Binder substitutions at a strand of the JetD C-terminal domain

A phenylalanine in a short strand marks the middle of this site on the Wadjet protein JetD C-terminal domain-containing protein from Bradyrhizobium sp. CCBAU 51753. The starting design against it was an 81-residue minibinder. All structures and outcomes here were computed, and none was measured in a laboratory.

Target sequence: MAESRCRRNVFLGDLDLAGIDIFLKLRELIPHLGVSALYSPMLIAVADAGTSHPHCALVEKLGQPDMYSSDRDVSRLAAACRLRAVDQEAVSNQDILQLADRVLE

Starting binder: GFDTIRLNMTPKELADFLAEIADARRRKGIDFFLALMPRPDAATGDYSIRVILRPDPDDDETREARAMLREIAARVRRRNQ

A model of the two together, with the target as the first chain:
């Protein structure tokens, strides 16, 4: 019964600095916590002013996270939302049905 | 569809909740969820959390995971009252 290694728990938060901070904290508690494929539509949306928004005042107060993290996914998400943010509601229910158990590639 | 549960937790409750989940995974090998989707509430500072369990809500393993997650959440709530 060596089946659980193929199945990963994944994280999806808002695409902003606070969401990344939450991921880092949870990753300390849940080893091998992955980054959800559901970030893909948010990564597209964050590049467009019509589908993204400025960081909220609380997130601006936190400042920039360490962009030199060895974690590729953390660096990618932080770079993408450096100037603007996207809320997780940008992910549709159809996206969730199709991607909820997949890691970001 | 998929099966989900929704929880509201303070930051301390969330930390305790995750610690208990991690401990249960280590001790019993239980895989509780596929995805965590926490959202901080700017007005209260608490977290609204969606937990995605499995695509098929009728699975016995999924029902057991749901019950165990709810029991852990209730226990964490009582500890933090």
């Amino acid at each position: 019964m060596a089946e659980s290694r193929c199945r990963r728990n994944v994280f999806l938060g808002d695409l902003d600095l606070a969401g990344i901070d939450i991921f880092l904290k949870l990753r300390e508690l849940i080893p091998h916590l992955g980054v959800s494929a559901l970030y893909s539509p948010m990564l597209i949306a964050v590049a467009d002013a019509g589908t993204s928004h400025p960081h909220c005042a609380l997130v601006e107060k936190l400042g920039q996270p360490d962009m030199y993290s060895s974690d590729r996914d953390v660096s990618r998400l932080a770079a993408a939302c450096r100037l603007r943010a996207v809320d997780q509601e940008a992910v549709s229910n159809q996206d969730i049905l199709q991607l909820a158990d997949r890691v970001l590639e | 569809g998929f099966d989900t549960i929704r929880l509201n937790m303070t930051p301390k409750e969330l930390a305790d909740f995750l610690a208990e989940i991690a401990d249960a995974r280590r001790r019993k090998g239980i895989d509780f969820f596929l995805a965590l989707m926490p959202r901080p509430d700017a007005a209260t500072g608490d977290y609204s959390i969606r937990v995605i369990l499995r695509p098929d809500p009728d699975d016995d393993e999924t029902r057991e995971a749901r019950a165990m997650l709810r029991e852990i959440a209730a226990r964490v709530r009582r500890r933090n009252q």

That phenylalanine, the target's Phe11, lay in a strand running from Asn9 to Leu12, with Arg7 and Arg8 at one end and Asp14 and Glu89 near the other. The binder's second strand paired with it through backbone hydrogen bonds. Each variant was made from, and compared with, the template, meaning the best design up to that point, initially the starting binder.

The first variant changed leucine 18 to isoleucine, leucine 34 to alanine and arginine 39 to tryptophan. On the target, the two leucines had packed against Leu26 and Asp101 respectively, and the arginine had formed salt bridges with Asp14 and Glu89. With these substitutions, the binder was predicted to bind worse. No reliable pose emerged. Tryptophan cannot replace a positive charge between two acids, which may have contributed.

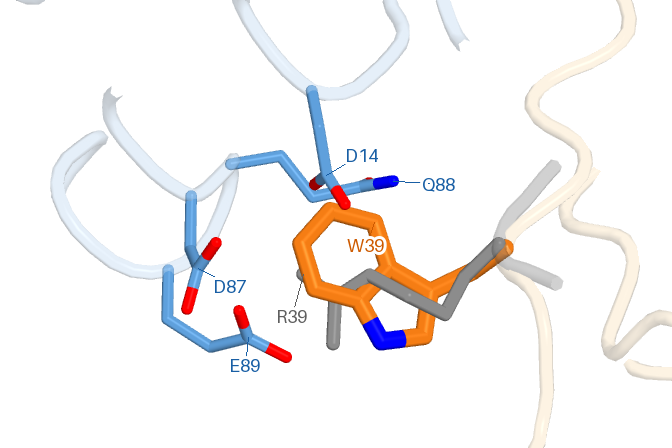
Arginine 39 to tryptophan on the template's pose, with the old side chain gray, the new one orange and the target's Asp14, Gln88 and Glu89 blue. The close-ups each come from a single predicted structure, whose polar contacts are dashed; only those that persist from model to model count as bonds in the text.

Next came leucine 18 to arginine, alanine 22 to leucine and arginine 39 to asparagine. The old residues had, in order, packed on the target's Leu26, grazed Leu29 and paired with the two acids. It seemed that this set would lower predicted affinity. The binder's placement became uncertain, perhaps because a charge had arrived at a nonpolar contact while another had left an acidic one.

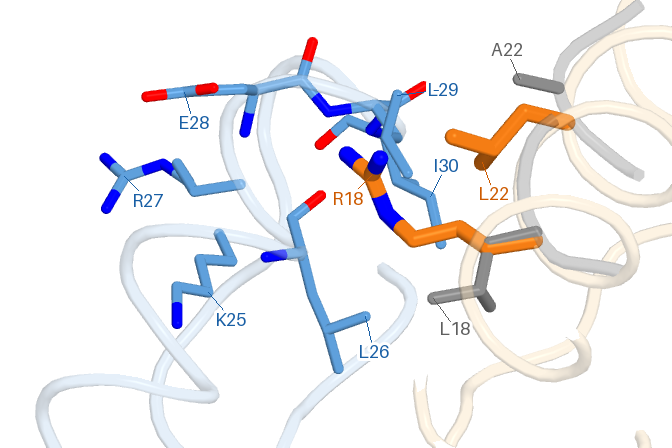
Leucine 18 to arginine and alanine 22 to leucine on the template's pose, near the target's Leu26 and Leu29.

Arginine 54 to glutamine was tried alone, at a loop position where the binder's positive charge had sat close to the target's Arg7. In silico, the substitution lowered affinity, and the complex could not be modelled confidently. Removing a repulsion would ordinarily help, so the contacts did not explain this.

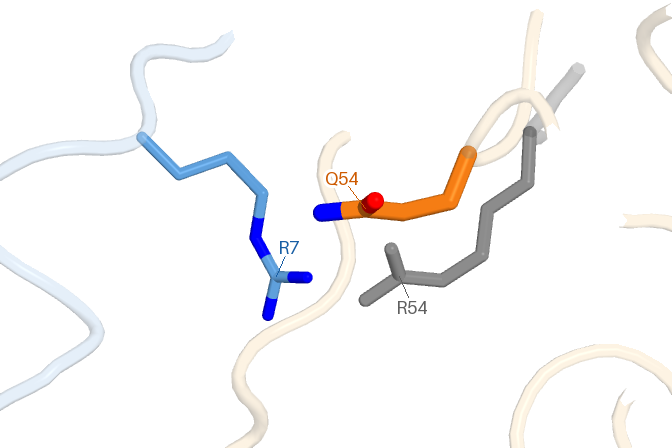
Arginine 54 to glutamine on the template's pose, beside the target's Arg7.

Another variant combined phenylalanine 2 to tyrosine, alanine 22 to proline and methionine 37 to alanine. The phenylalanine had rested on the target's Ile96 and Leu97, the alanine had brushed Leu29, and the methionine had packed on Leu12. Weaker binding was predicted, with no dependable pose. Proline may have disrupted the binder's first helix, and alanine offered less surface for packing.

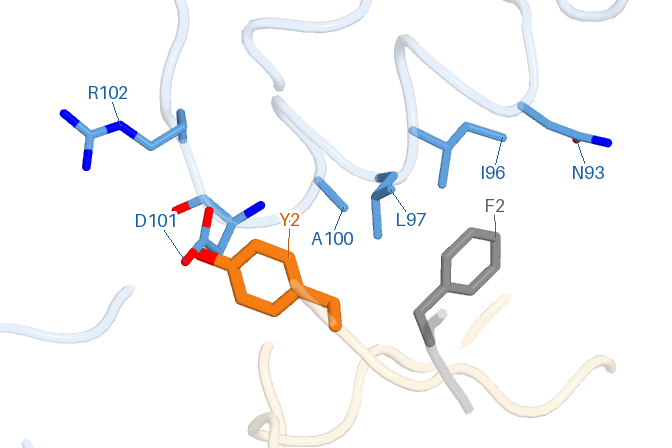
Phenylalanine 2 to tyrosine on the template's pose, near the target's Ile96 and Leu97.

Glycine 1 to tyrosine was paired with phenylalanine 33 to tyrosine. The glycine had hardly reached the target's Leu97, while the phenylalanine had packed on Asn9 and Ile30 and hydrogen-bonded to Asn9 through its backbone. The pair appeared to reduce modelled affinity. Without a settled pose, the two tyrosines could not be judged separately.

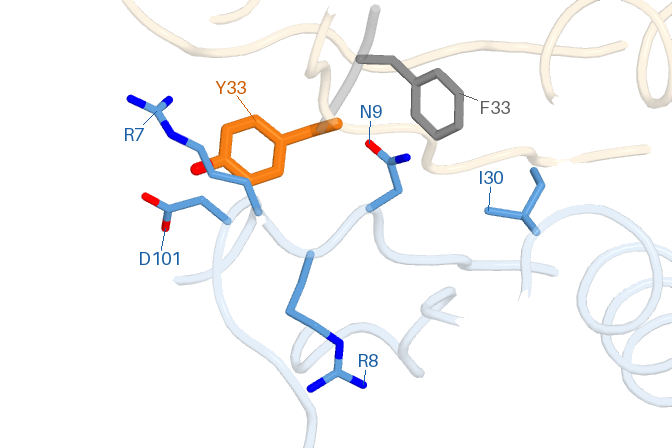
Phenylalanine 33 to tyrosine, with the target's Asn9 and Ile30.

Three neighbors in the binder's pairing strand were then changed: leucine 36 to lysine, methionine 37 to leucine and proline 38 to alanine. The leucine had made backbone hydrogen bonds with the target's Val10 and Leu12, the methionine had touched Leu12, and the proline had packed on Phe11. Computed affinity fell, and the docking was unresolved. A lysine may have been poorly suited to such nonpolar surroundings.

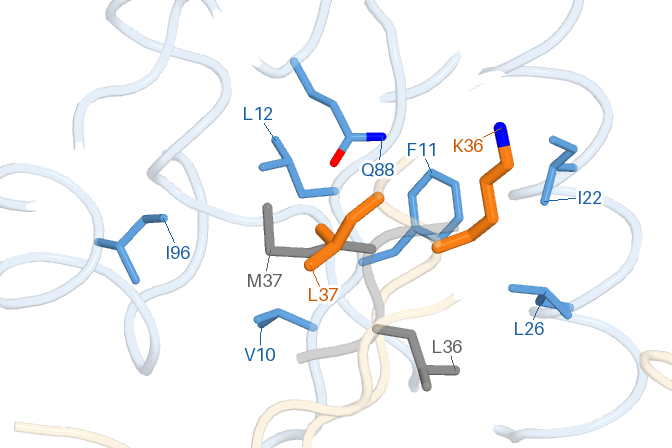
Leucine 36 to lysine and methionine 37 to leucine on the template's pose, along the target's Val10, Phe11 and Leu12.

The following variant carried alanine 19 to leucine, methionine 37 to arginine and arginine 39 to lysine. These positions had respectively skimmed the target's Leu29, packed on Leu12 and bridged Asp14 and Glu89. The binder was expected to bind less well, and no trustworthy pose was found. Lysine preserved the charge at 39, so the new charge against Leu12 was a more obvious suspect, though it was not isolated.

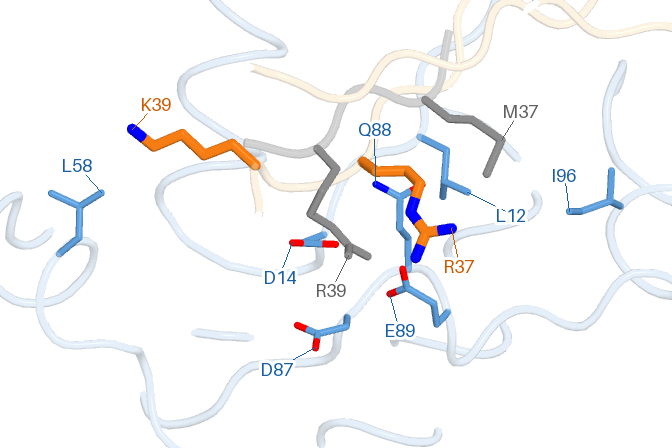
Methionine 37 to arginine and arginine 39 to lysine on the template's pose, near the target's Leu12, Asp14 and Glu89.

Phenylalanine 33 to tyrosine returned alongside leucine 34 to tyrosine and arginine 39 to glutamine. The old side chains had met the target's Asn9 and Ile30, its Asp101, and its acidic pair, respectively. The predictions suggested lower affinity and left the orientation in doubt. Neutral glutamine could not have kept the salt bridges, but either tyrosine might also have mattered.

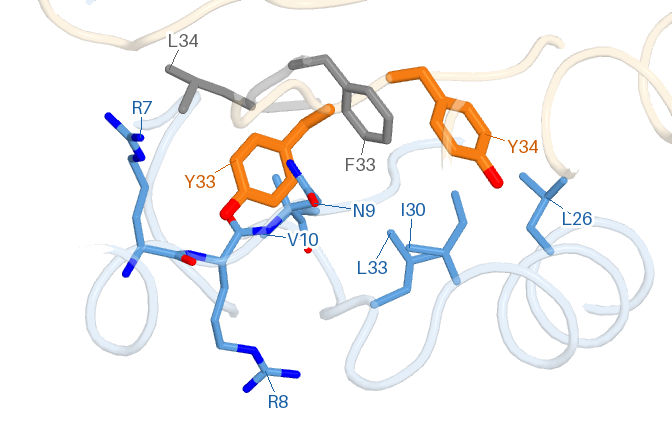
Phenylalanine 33 to tyrosine and leucine 34 to tyrosine on the template's pose, near the target's Asn9, Val10 and Ile30.

Phenylalanine 2 to methionine, leucine 34 to isoleucine and proline 38 to glutamate came together. On the target, the phenylalanine had covered Ile96 and Leu97, the leucine had touched Asp101, and the proline had lain against Phe11. Affinity dropped in silico, with no convincing arrangement of the chains. Burying a carboxylate against Phe11 could have been costly.

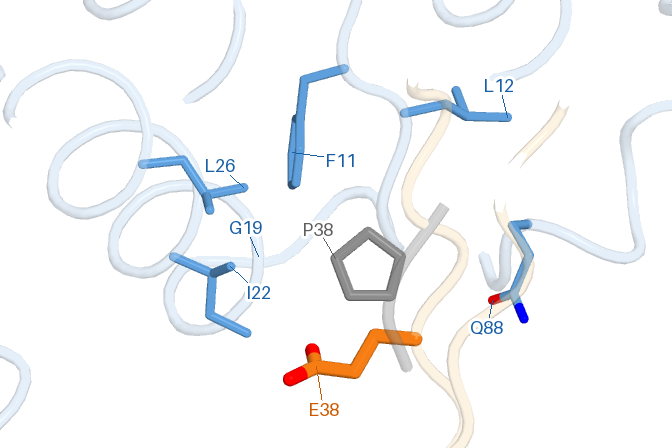
Proline 38 to glutamate, with the target's Phe11, Ile22 and Gln88.

Phenylalanine 33 to tyrosine was then tested by itself, adding a hydroxyl to the ring that had packed on the target's Asn9 and Ile30. The binder was predicted to bind worse and again lacked a reliable pose. The hydroxyl may have been crowded or left without a partner. This substitution could therefore have sufficed to impair both earlier variants that contained it.

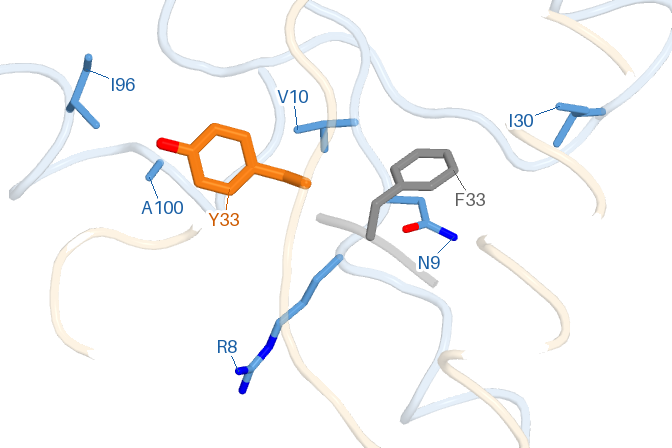
Phenylalanine 33 to tyrosine, with the target's Arg8, Asn9, Val10 and Ile30.

A further variant joined leucine 36 to isoleucine, tyrosine 47 to lysine and arginine 54 to glutamine. The leucine had paired with the target's strand, the tyrosine had packed on Ile22, and the arginine had neighbored Arg7. Together they seemed to lower predicted affinity, leaving the placement unclear. The glutamine had already done that alone, so little could be learned about the other two.

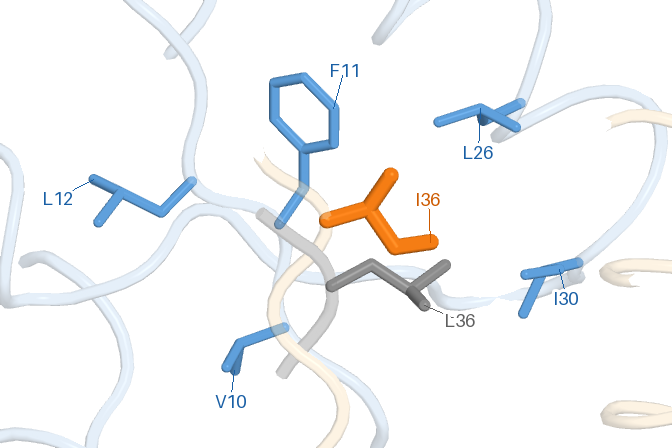
Leucine 36 to isoleucine, near the target's Val10, Phe11 and Leu12.

Phenylalanine 33 to isoleucine put a branched aliphatic group in place of the ring against the target's Asn9 and Ile30. Computed affinity decreased, and no firm pose was obtained. Taken with the tyrosine result, this suggested that the position needed phenylalanine's particular shape as well as its nonpolar character.

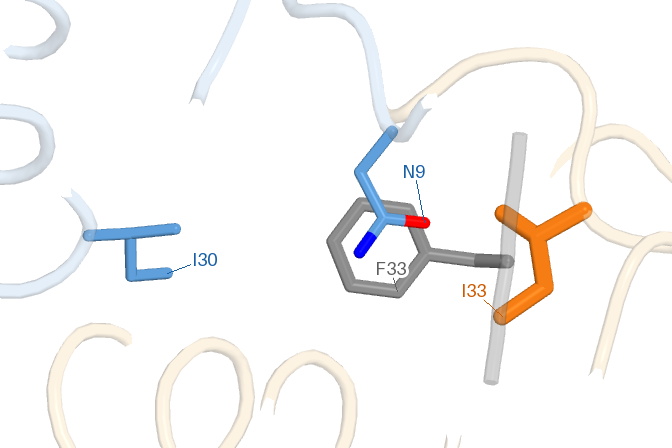
Phenylalanine 33 to isoleucine, beside the target's Asn9 and Ile30.

Proline 38 to valine was combined with arginine 39 to lysine. The proline had packed on the target's Phe11 and hydrogen-bonded to Gln88 through its backbone, and the arginine had packed on Gln88 while bridging Asp14 and Glu89. The binder was predicted to bind far better, and this variant became the template. Its Val38 kept the proline's contacts, reached the target's Ile22 and added a backbone hydrogen bond with Leu12. Lys39 retained both salt bridges, and Met37 gained packing on the target's Ile96. Valine favors strands and has the backbone NH that proline lacks, so extended strand pairing was a likely explanation, although neither substitution was tested alone.

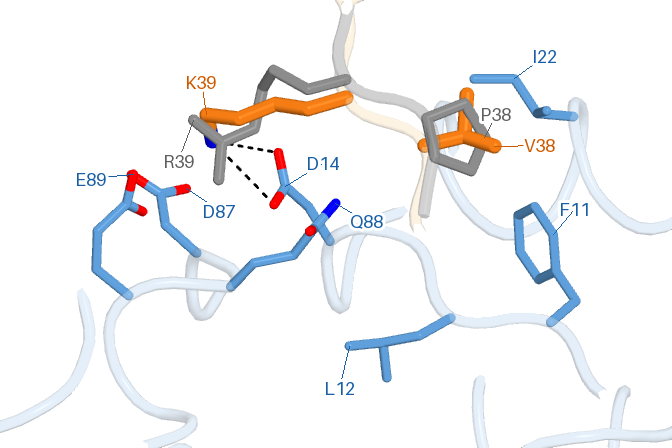
Proline 38 to valine and arginine 39 to lysine, with the target's Phe11, Leu12, Asp14, Ile22 and Glu89.

Leucine 34 to threonine followed, at a residue that had paired its backbone with the target's Val10 and packed on Asp101. The substitution appeared to raise modelled affinity and was carried forward. Threonine kept both contacts, and the binder's Arg54 now packed on the target's Arg7. A small polar side chain may have sat comfortably beside the aspartate, but the nearly unchanged contacts gave no clear reason.

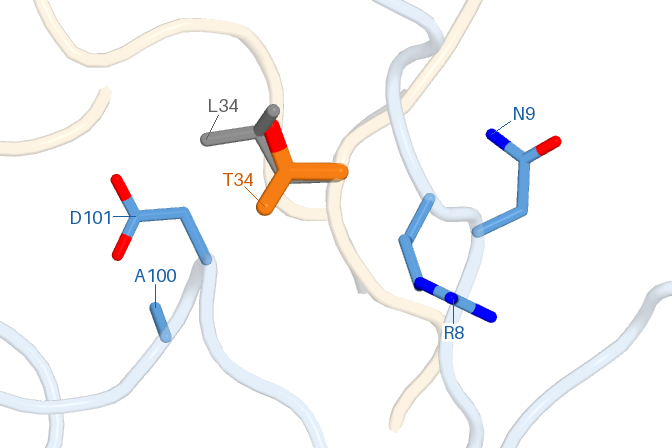
Leucine 34 to threonine, near the target's Ala100 and Asp101.

The next variant carried leucine 18 to glutamine, aspartate 31 to glutamate and arginine 54 to glutamate. The leucine had packed on the target's Leu26, and the arginine on Arg7. In this template the aspartate had formed a salt bridge with Arg7 and a hydrogen bond with Asn9. In silico, affinity went down, and the template was kept. The binder's Glu54 gained a salt bridge to Arg7, but Glu31 lost one while still touching Arg7 and Asn9. The bridge had thus only moved, and the polar Gln18, still against the target's Leu26, may have been a poorer partner than leucine.

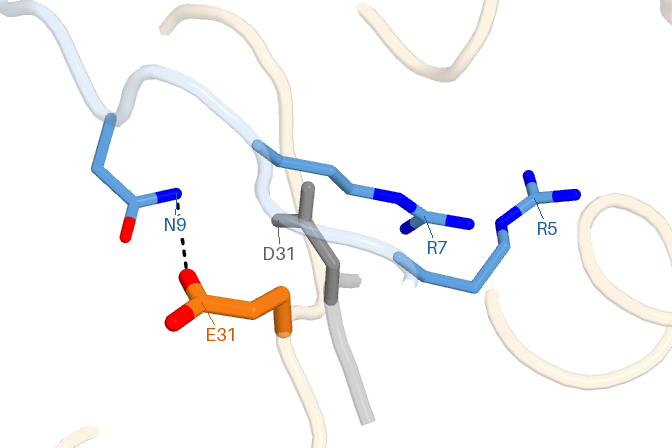
Aspartate 31 to glutamate, with the target's Arg5, Arg7 and Asn9.

Lysine 12 to glutamine, threonine 34 to leucine and alanine 35 to leucine were introduced together. The lysine had made no lasting target contact, the threonine had met Val10 and Asp101, and the alanine had only grazed Val10 and Ala100. Better binding was predicted, making this the new template. The pose shifted, with the binder's Leu35 packing on the target's Val10, Leu38 and Ala100, and the restored Leu34 pairing its backbone with both Arg8 and Val10. The binder's Gln12 just brushed Leu29, its Ala15 gained Leu29 and Ile30, and its Phe2 traded Ala100 for Asn93. Its Leu18 and Asp31 lost their packing on Leu26 and Arg7. Filling the nonpolar space around position 35 plausibly helped, though no single substitution could be credited.

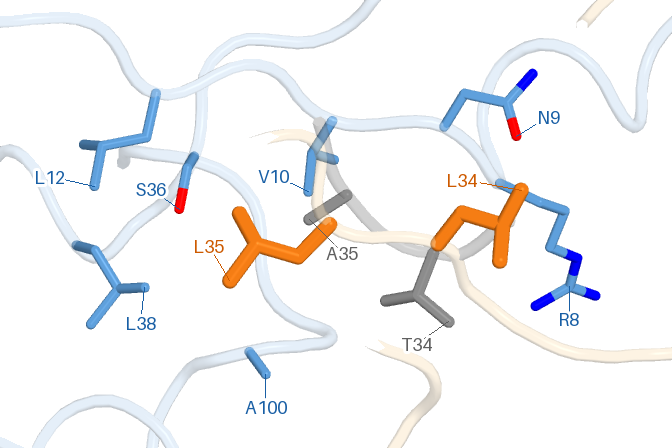
Threonine 34 to leucine and alanine 35 to leucine, with the target's Arg8, Val10, Leu38 and Ala100.

Leucine 34 to lysine altered the residue whose backbone had just paired with the target's Arg8 and Val10. This seemed to lower predicted affinity, so leucine stayed. The lysine packed on Asp101 without a salt bridge, and the Arg8 pairing disappeared. The pose moved again, restoring some older contacts, including the binder's Leu18 on the target's Leu26, while undoing those gained by the binder's Phe2 and Ala15. Since threonine had earlier outperformed leucine here, the preferred side chain probably depended on the neighbors and the pose.

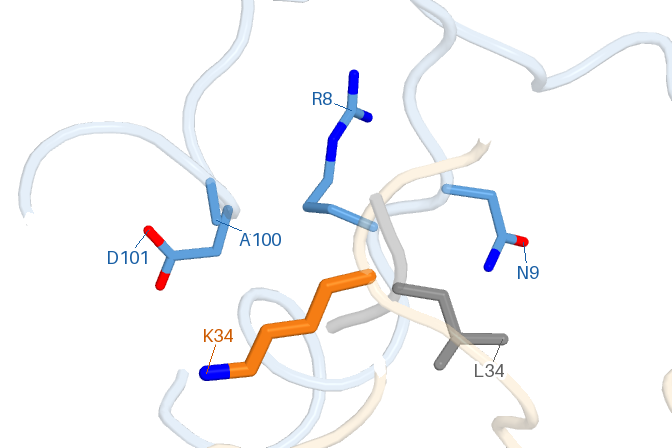
Leucine 34 to lysine, near the target's Arg8, Asn9 and Asp101.

Glutamate 13 to methionine, arginine 25 to glycine and phenylalanine 32 to proline were also tried together. The glutamate had lacked a steady target contact, the arginine had packed on the target's Arg8 and hydrogen-bonded to Asn9, and the phenylalanine had only skimmed Arg8. Computed affinity rose, and all three were kept. Methionine and glycine made no persistent target contacts, and proline touched Arg8 only lightly. The binder's Leu18 gained packing on Asn9, while its Ala15 lost Leu29. Removing a positive charge beside Arg8 or stiffening the loop might have helped, but the contacts did not settle it.

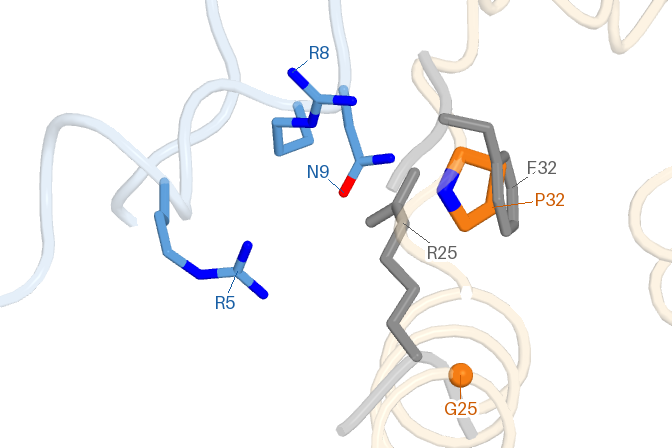
Arginine 25 to glycine and phenylalanine 32 to proline, with the target's Arg5, Arg8 and Asn9.

That variant was the best overall, with a confidently modelled interface and far better predicted binding than the start. It differed by Gln12, Met13, Gly25, Pro32, Leu35, Val38 and Lys39.

Final binder: GFDTIRLNMTPQMLADFLAEIADAGRRKGIDPFLLLMVKPDAATGDYSIRVILRPDPDDDETREARAMLREIAARVRRRNQ

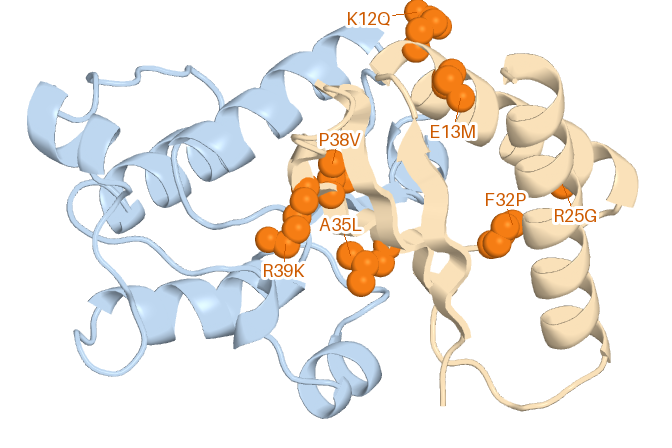
The final complex, with the target pale blue, the binder pale orange and side chains that differ from the start as orange spheres.

The predictions favored a binder that paired its backbone, at positions 34, 36 and 38, with the target's strand from Arg8 to Leu12. Nonpolar side chains accompanied this pairing: leucine at 35 against the target's Val10, Leu38 and Ala100, methionine at 37 against Leu12 and Ile96, and valine at 38 against Phe11. A positive residue at 39 met Asp14 and Glu89. Around this core, the binder's Phe2 covered the target's Ile96 and Leu97, its Tyr47 covered Ile22 and Leu26, and its Leu18 packed on Asn9 and Ile30. The binder's Asp31 and Arg54 ended in salt bridges with the target's Arg8 and Asp101, respectively.

The clearest things to avoid, each predicted to weaken binding when tested alone on its template, were tyrosine or isoleucine in place of Phe33, glutamine in place of Arg54, and lysine at 34. More tentatively, because the evidence came from combined substitutions, the predictions disfavored proline at 38, charged residues at 36 to 38, and loss of the positive charge at 39.